# A nanobody against a YegP family protein, one swap at a time

The target was a YegP family protein from a Flavobacteriales bacterium: MSTFELFRDTNNDLCFQLKTASGKVLLTSEGFESKAEAEEAIERAVSLAPEARSYERSRSEEGHGFTLQSYDGEIVATGELFATTGERDKAIEAVKDNAEEAEVVGYDR

The starting nanobody was: QVQLQESGGGLVQPGGSLRLSCAASGTDLRRHTTGWYRQAPGKERELVASIALRDLIKYAESVEGRFTISRDNVKNTLYLQMNSLKPEDTAMYYCRDNYTESWGQGTQVTVSS

Co-folded model of the target and the binder:
């Protein structure tokens, strides 16, 4: 079962990651101040994931990446980086395939 | 072809320190979430520490404050500095890139008086 995992980073910010059933990280969010904000962002990620227009592709010195963005351009979560656009696009398809049925897990803090 | 090679394990007394290394080839460790995992006898493999994009770092509760994950981007090497080691830290330790599908042989850490 794929999951949205909630966790606190070393700066005590609450974050989520979308993971496949095997534990592969597909998306990592920015930090949130509360669980309610993080859960709201997860709901937005679920609604945006099937829409091709929600993905903003990018290139940097480290590789090809993408973000999942709301219609107004706010970044909801960020994908990983890849050596090729083909690999990056496969990662986008994995987000689409995994987000809808993902279970929210993690600590209630 | 991604290859990750763990090293630095050994036998150490409680309270001691070890530094694990993970040399990577075939991948750039900055691109993916990477981390250290461990498996003690009779237990499931668990996350010890990870670095995600933009250096977002996560530790297992049991090691926070004692272990430090870091990455040397020039050497493409992941490290785990383990201080104040306890017998409960005894396990086989593995590094993993997010997109590596198989587990290597790992490096054994044994904490015993």
């Amino acid at each position: 079962m794929s999951t949205f995992e909630l966790f606190r980073d070393t700066n005590n910010d609450l974050c989520f990651q979308l993971k496949t059933a095997s534990g592969k990280v597909l998306l990592t969010s920015e930090g949130f101040e509360s669980k309610a904000e993080a859960e709201e962002a997860i709901e937005r990620a679920v609604s945006l994931a099937p829409e091709a227009r929600s993905y903003e592709r990018s290139r940097s010195e480290e590789g090809h990446g993408f973000t999942l963005q709301s219609y107004d351009g706010e970044i909801v979560a960020t994908g990983e980086l890849f050596a090729t656009t083909g690999e990056r696009d496969k990662a986008i398809e994995a987000v689409k395939d995994n987000a809808e049925e993902a279970e929210v897990v993690g600590y209630d803090r | 072809q991604v290859q990750l090679q763990e090293s630095g394990g050994g036998l150490v007394q409680p309270g001691g320190s070890l530094r694990l290394s993970c040399a990577a080839s075939g991948t750039d460790l900055r691109r993916h979430t990477t981390g250290w995992y461990r498996q003690a006898p009779g237990k499931e493999r668990e996350l010890v520490a990870s670095i995600a994009l933009r250096d977002l770092i996560k530790y297992a509760e049991s090691v926070e404050g004692r272990f430090t994950i870091s990455r040397d981007n020039v050497k493409n090497t992941l490290y785990l500095q383990m201080n104040s080691l306890k017998p409960e830290d005894t396990a086989m330790y593995y590094c993993r890139d997010n997109y590596t599908e198989s587990w290597g042989q790992g490096t054994q850490v044994t904490v015993s008086s």

Residues are numbered sequentially along each chain, not by an antibody scheme. No affinity measurements stand behind this account; structures and outcomes alike are predictions.

In the starting model, all three binding loops touched the target. CDR1 lay along target E80 and L81 and reached E62. CDR2 covered the strand residues F7, D9 and C15 and the neighbouring T10, while CDR3 sat against target K24, V25, E80 and F82. Each mutant was made from, and compared with, the best design so far, called the template.

## 1. R31Y

With R31Y in CDR1, predicted binding was on par with the template. Tyrosine kept arginine's hydrogen bonds to the backbones of target E62 and L81 and added packing on F82. Binder Y99 reached target E87, but binder R30 lost its packing and salt bridge with E62. Gains and losses may have cancelled, and the swap was not kept.

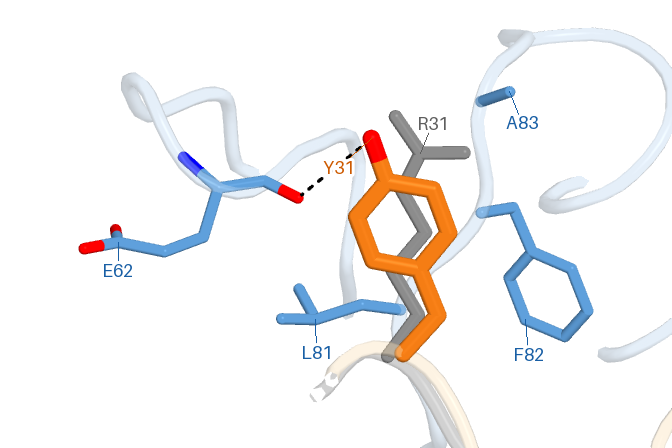
R31Y beside target E62, L81, F82 and A83, with the old side chain gray, the new one orange and target residues blue. Only one of the repeated predictions is pictured each time, with dashes for its possible hydrogen bonds; the text follows the consensus of the predictions, so the two can differ.

## 2. T33I

T33I, also in CDR1, greatly weakened predicted binding. Threonine had packed on target V25 and hydrogen-bonded to E80 through both backbone and side chain. The mutant could not be placed reliably, but a plausible cause is that isoleucine put hydrocarbon where the carboxylate had a hydroxyl partner.

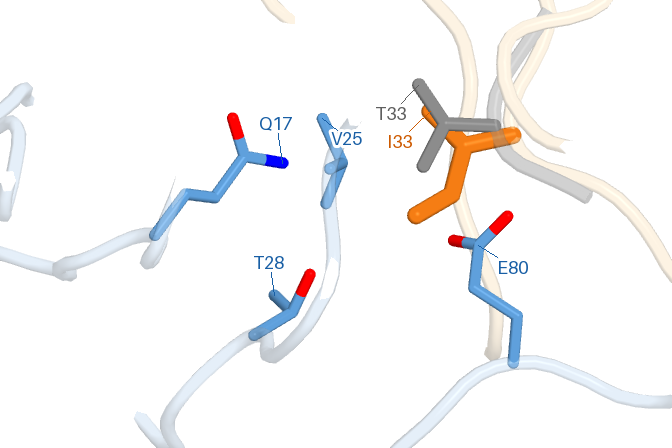
T33I laid onto the template's pose, near target Q17, V25, T28 and E80.

## 3. Y99H

Y99H in CDR3 was a predicted setback. Tyrosine had rested against target K24, E80 and F82. Histidine's smaller, more polar ring may have covered that patch less well, though the modelled complex was too uncertain to show it.

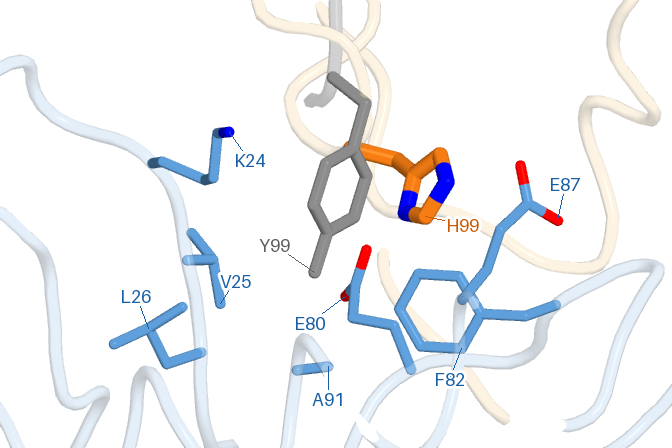
Y99H overlaid on the template's pose, with target residues including K24, E80 and F82.

## 4. T33Q

The T33Q mutant was expected to bind far more loosely than the template, and it yielded no trustworthy pose. Glutamine can donate hydrogen bonds, so polarity alone apparently did not suffice. Both swaps here suggested that the space by target V25 and E80 suited a short side chain with a hydroxyl close to the backbone.

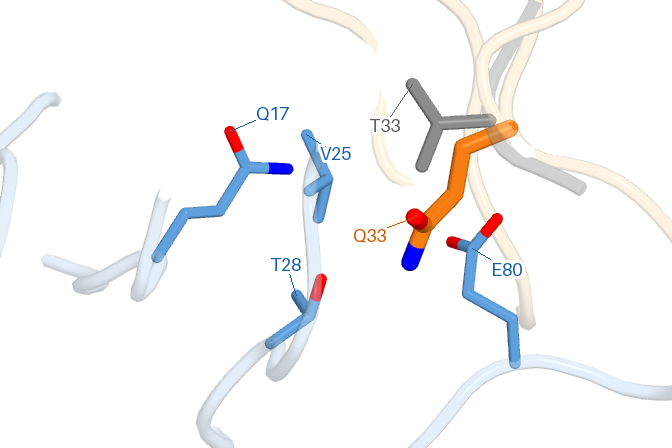
T33Q superimposed on the template's pose, beside target Q17, V25, T28 and E80.

## 5. Y99K

For Y99K, computed binding weakened, and the binder's position was uncertain. Lysine might have paired with target E80, but it removed the ring that lay on F82 and would bring positive charge near target K24. As with histidine, the loss of broad aromatic surface was a reasonable suspect.

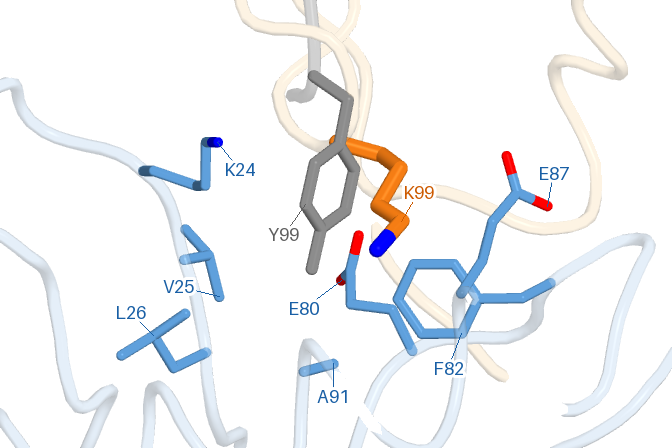
Y99K laid onto the template's pose, with target residues including K24, E80 and F82.

## 6. L56M

L56M in CDR2 was predicted to be a wash. Leucine had packed on target F7, D9 and C15; methionine held F7 and C15 and traded D9 for T28. The patch seemed to tolerate another nonpolar side chain of similar size. The starting design remained the template.

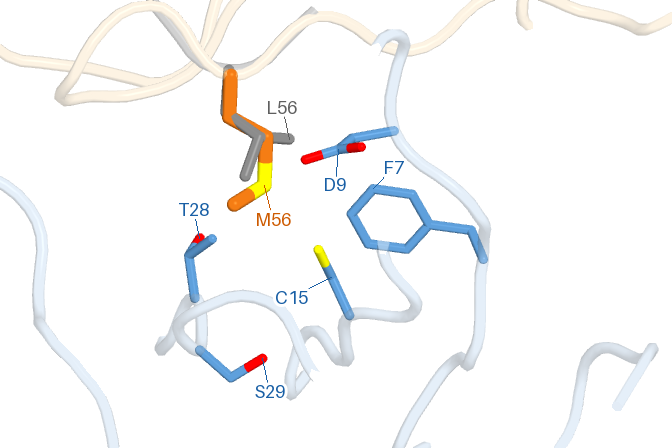
L56M among target F7, D9, C15, T28 and S29.

## 7. L53F

With L53F in CDR2, modelled binding was far looser. Leucine had sat against target E80 and L81, the same residues that CDR1 gripped. A rigid ring may have crowded that junction, although no dependable pose emerged to test the idea.

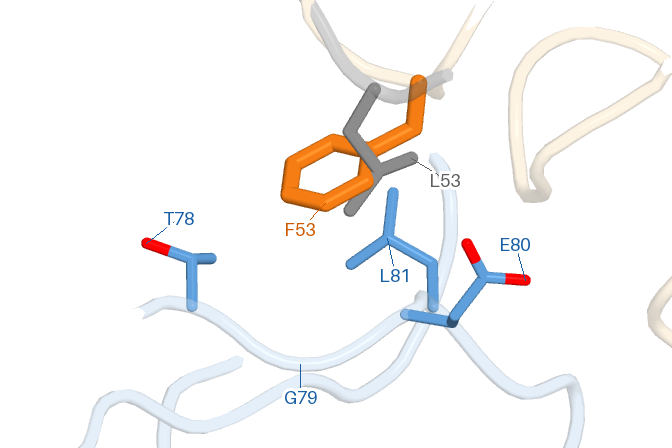
L53F beside target T78, G79, E80 and L81.

## 8. Y99W

Y99W improved predicted binding. Tryptophan kept tyrosine's contacts with target K24 and F82, left E80, and reached L26 and the helix residue A91. The larger indole probably filled this mostly hydrophobic patch more completely, which also fitted the poorer showing of histidine and lysine. This mutant became the template.

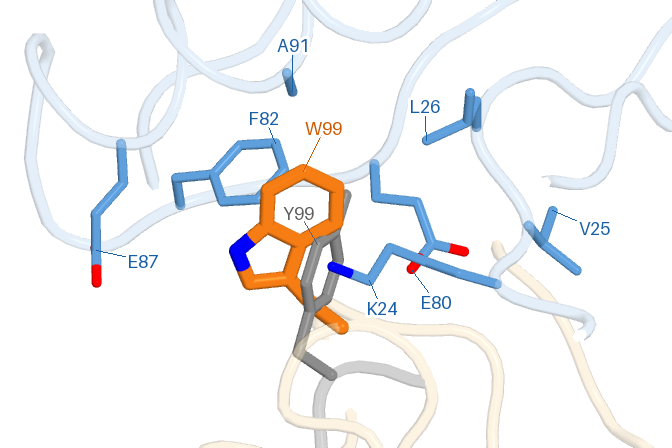
Y99W with target residues including K24, L26, E80, F82 and A91.

## 9. E101R

E101R in CDR3 was a large predicted setback. In the new template, the glutamate hydrogen-bonded to target S22 and packed on K24. The mutant's placement was unreliable, but reversing the charge beside that lysine presumably turned attraction into repulsion.

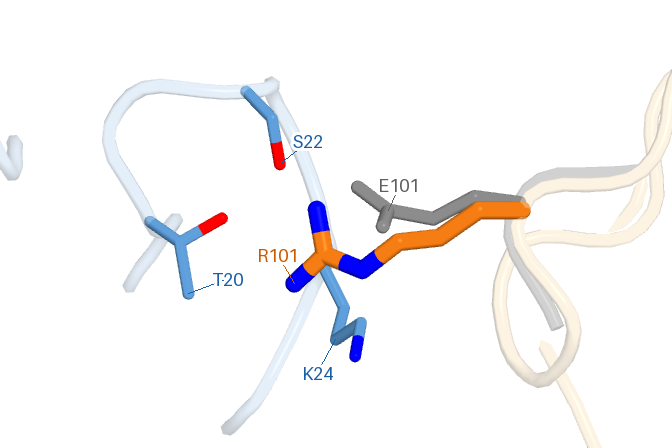
E101R overlaid on the template's pose, near target T20, S22 and K24.

## 10. N98S

The CDR3 mutant N98S was expected to bind more tightly. Serine retained the packing on target V25 and the hydrogen bond to E80, while giving up asparagine's contact with K24 and its bond to the V25 backbone. Binder W99 now bonded to that backbone instead, so the smaller residue may have let its neighbour settle. N98S joined Y99W in the template.

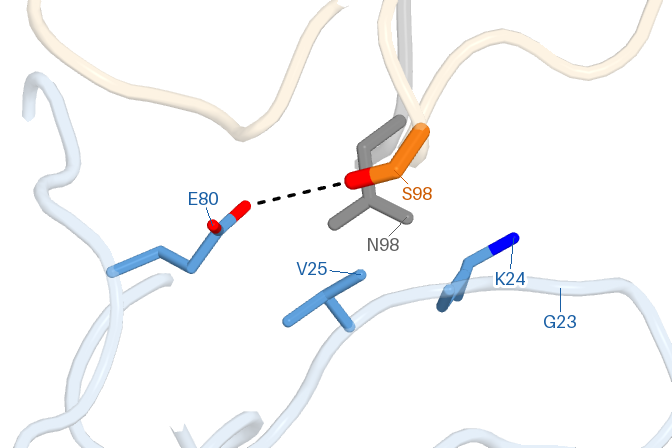
N98S beside target G23, K24, V25 and E80.

## 11. R31H

R31H weakened computed binding. Like arginine, histidine bonded to the backbones of target E62 and L81 and packed on L81, F82 and A83. Elsewhere, binder R96 gained a bond to the target S22 backbone, and binder R30 lost its packing on E62. R31Y had shed that packing at no net cost, so the contacts left this result unexplained.

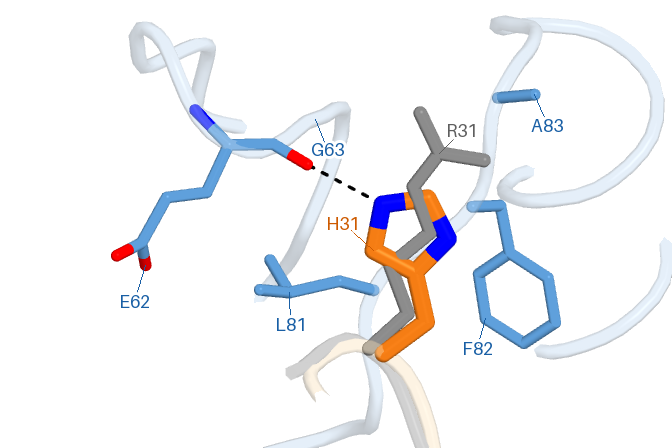
R31H with target E62, G63, L81, F82 and A83.

## 12. L56F

L56F was predicted to be a severe setback. Phenylalanine kept target D9 and C15 and gained T28, but lost F7. Methionine had also reached T28, without penalty, while holding F7. The likely trouble was therefore a ring too bulky or stiff to fit against F7.

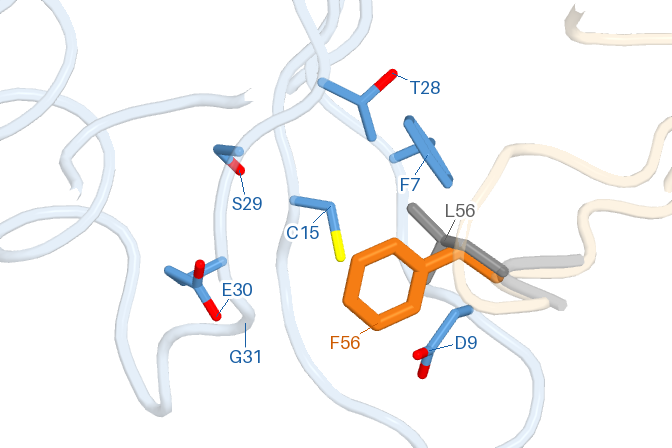
L56F among target residues including F7, D9, C15 and T28.

## 13. I57N

With I57N in CDR2, modelled binding was looser. Isoleucine had packed on target T10, and their backbones shared a hydrogen bond. Asparagine only grazed R8, D9 and T10, suggesting that the branched nonpolar side chain had helped seat this edge of the interface.

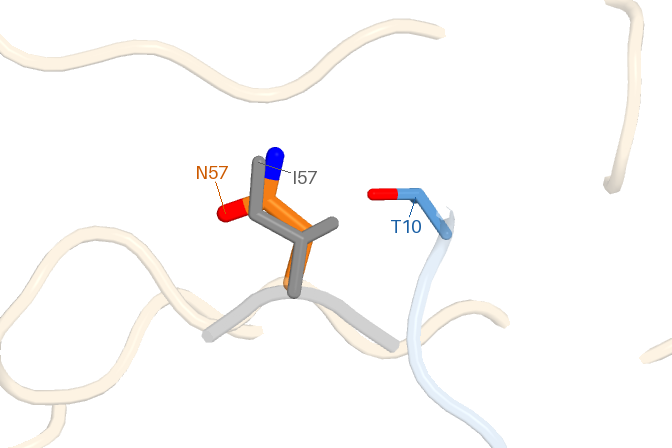
I57N next to target T10.

## 14. S98E

For S98E, predicted binding weakened. Glutamate still packed on target V25 but lost the hydrogen bond to E80, whose charge probably repelled it. Binder W99 lost its bond to the V25 backbone, and binder R30 its salt bridge to E62. New hydrogen bonds from CDR3 to target S22 and K24 apparently did not compensate.

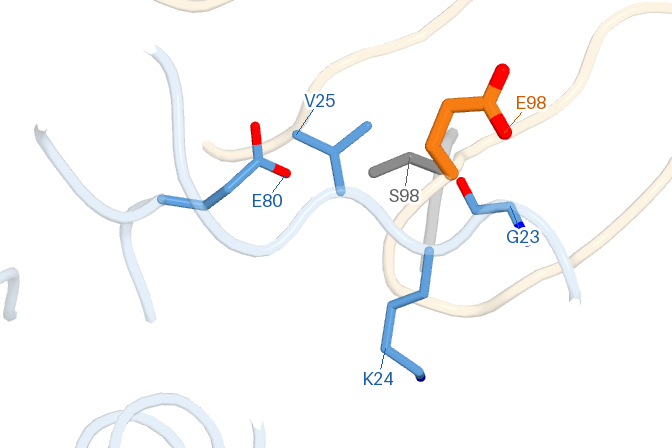
S98E beside target G23, K24, V25 and E80.

## 15. K58N

K58N in CDR2 was a predicted improvement. Lysine had formed a salt bridge with target E5 but also lay close to target K19. Asparagine gave up both interactions and kept the packing on F7. Binder T33 gained a hydrogen bond to target Q17, and binder R96 one to the S22 backbone, while binder I57 lost its backbone bond to T10. Relief of repulsion, perhaps with this small rearrangement, seemed to outweigh the losses. The swap entered the template.

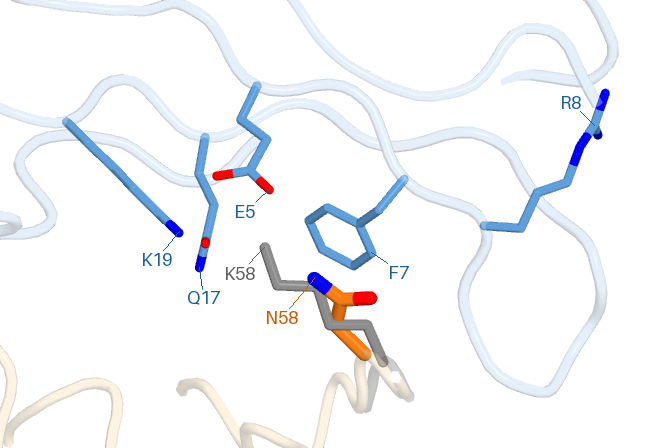
K58N among target E5, F7, R8, Q17 and K19.

## 16. R31H

On the updated template, R31H was again expected to loosen binding. Histidine kept the bonds to the target E62 and L81 backbones but this time lost F82 and A83, and binder R30 again lost its packing on E62. Reduced packing may have contributed, though it could not explain the earlier R31H result.

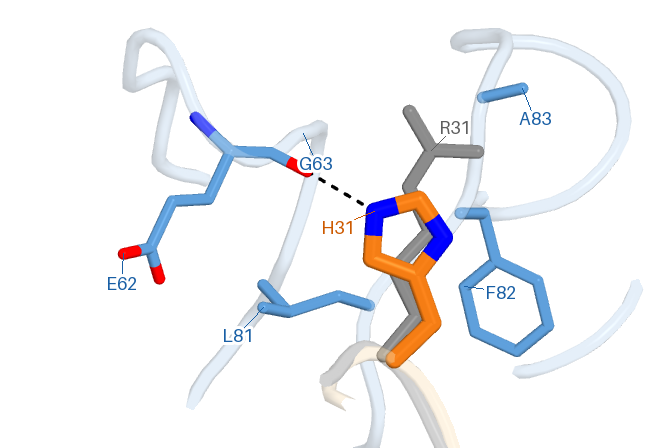
R31H near target E62, G63, L81, F82 and A83.

## 17. L53F

L53F, repeated on this template, weakened predicted binding, though by a smaller margin than before. The ring stayed on target E80 but left L81 for T78 and G79. That shift supported the idea that phenylalanine did not fit where leucine sat.

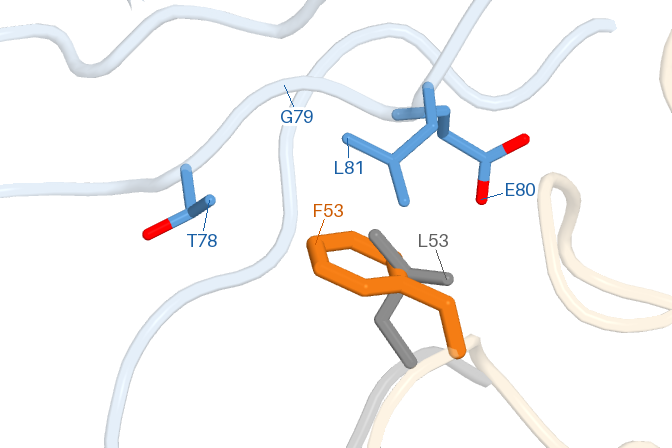
L53F alongside target T78, G79, E80 and L81.

## The final design and what the target wants

The best design carried K58N, N98S and Y99W. It had a confidently modelled interface and was predicted to bind far better than the start.

Its sequence was: QVQLQESGGGLVQPGGSLRLSCAASGTDLRRHTTGWYRQAPGKERELVASIALRDLINYAESVEGRFTISRDNVKNTLYLQMNSLKPEDTAMYYCRDSWTESWGQGTQVTVSS

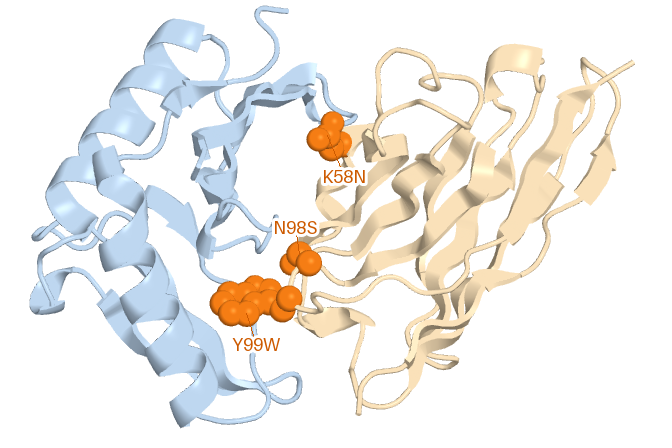
The final complex, with the target pale blue, the binder pale orange and the side chains changed by K58N, N98S and Y99W as orange spheres.

The predictions favored a binder built around target E80 and L81. Short hydroxyl side chains at binder positions 33 and 98 hydrogen-bonded to E80, leucine at 53 packed alongside, and arginine or tyrosine at 31 lay over L81 to A83. At 99, a large aromatic did best, spanning target K24, L26, F82 and A91. Medium-sized nonpolar residues at 56 and 57 suited target F7, C15 and T10. Near the target's lysines, the models preferred glutamate at 101 beside K24 and neutral asparagine at 58 near K19.

The predictions argued against phenylalanine at 53 or 56, histidine at 31, larger side chains at 33, asparagine at 57 and less aromatic surface at 99. They also disfavored placing like charge beside target K19, K24 or E80, even when, as at 58, it came with a salt bridge.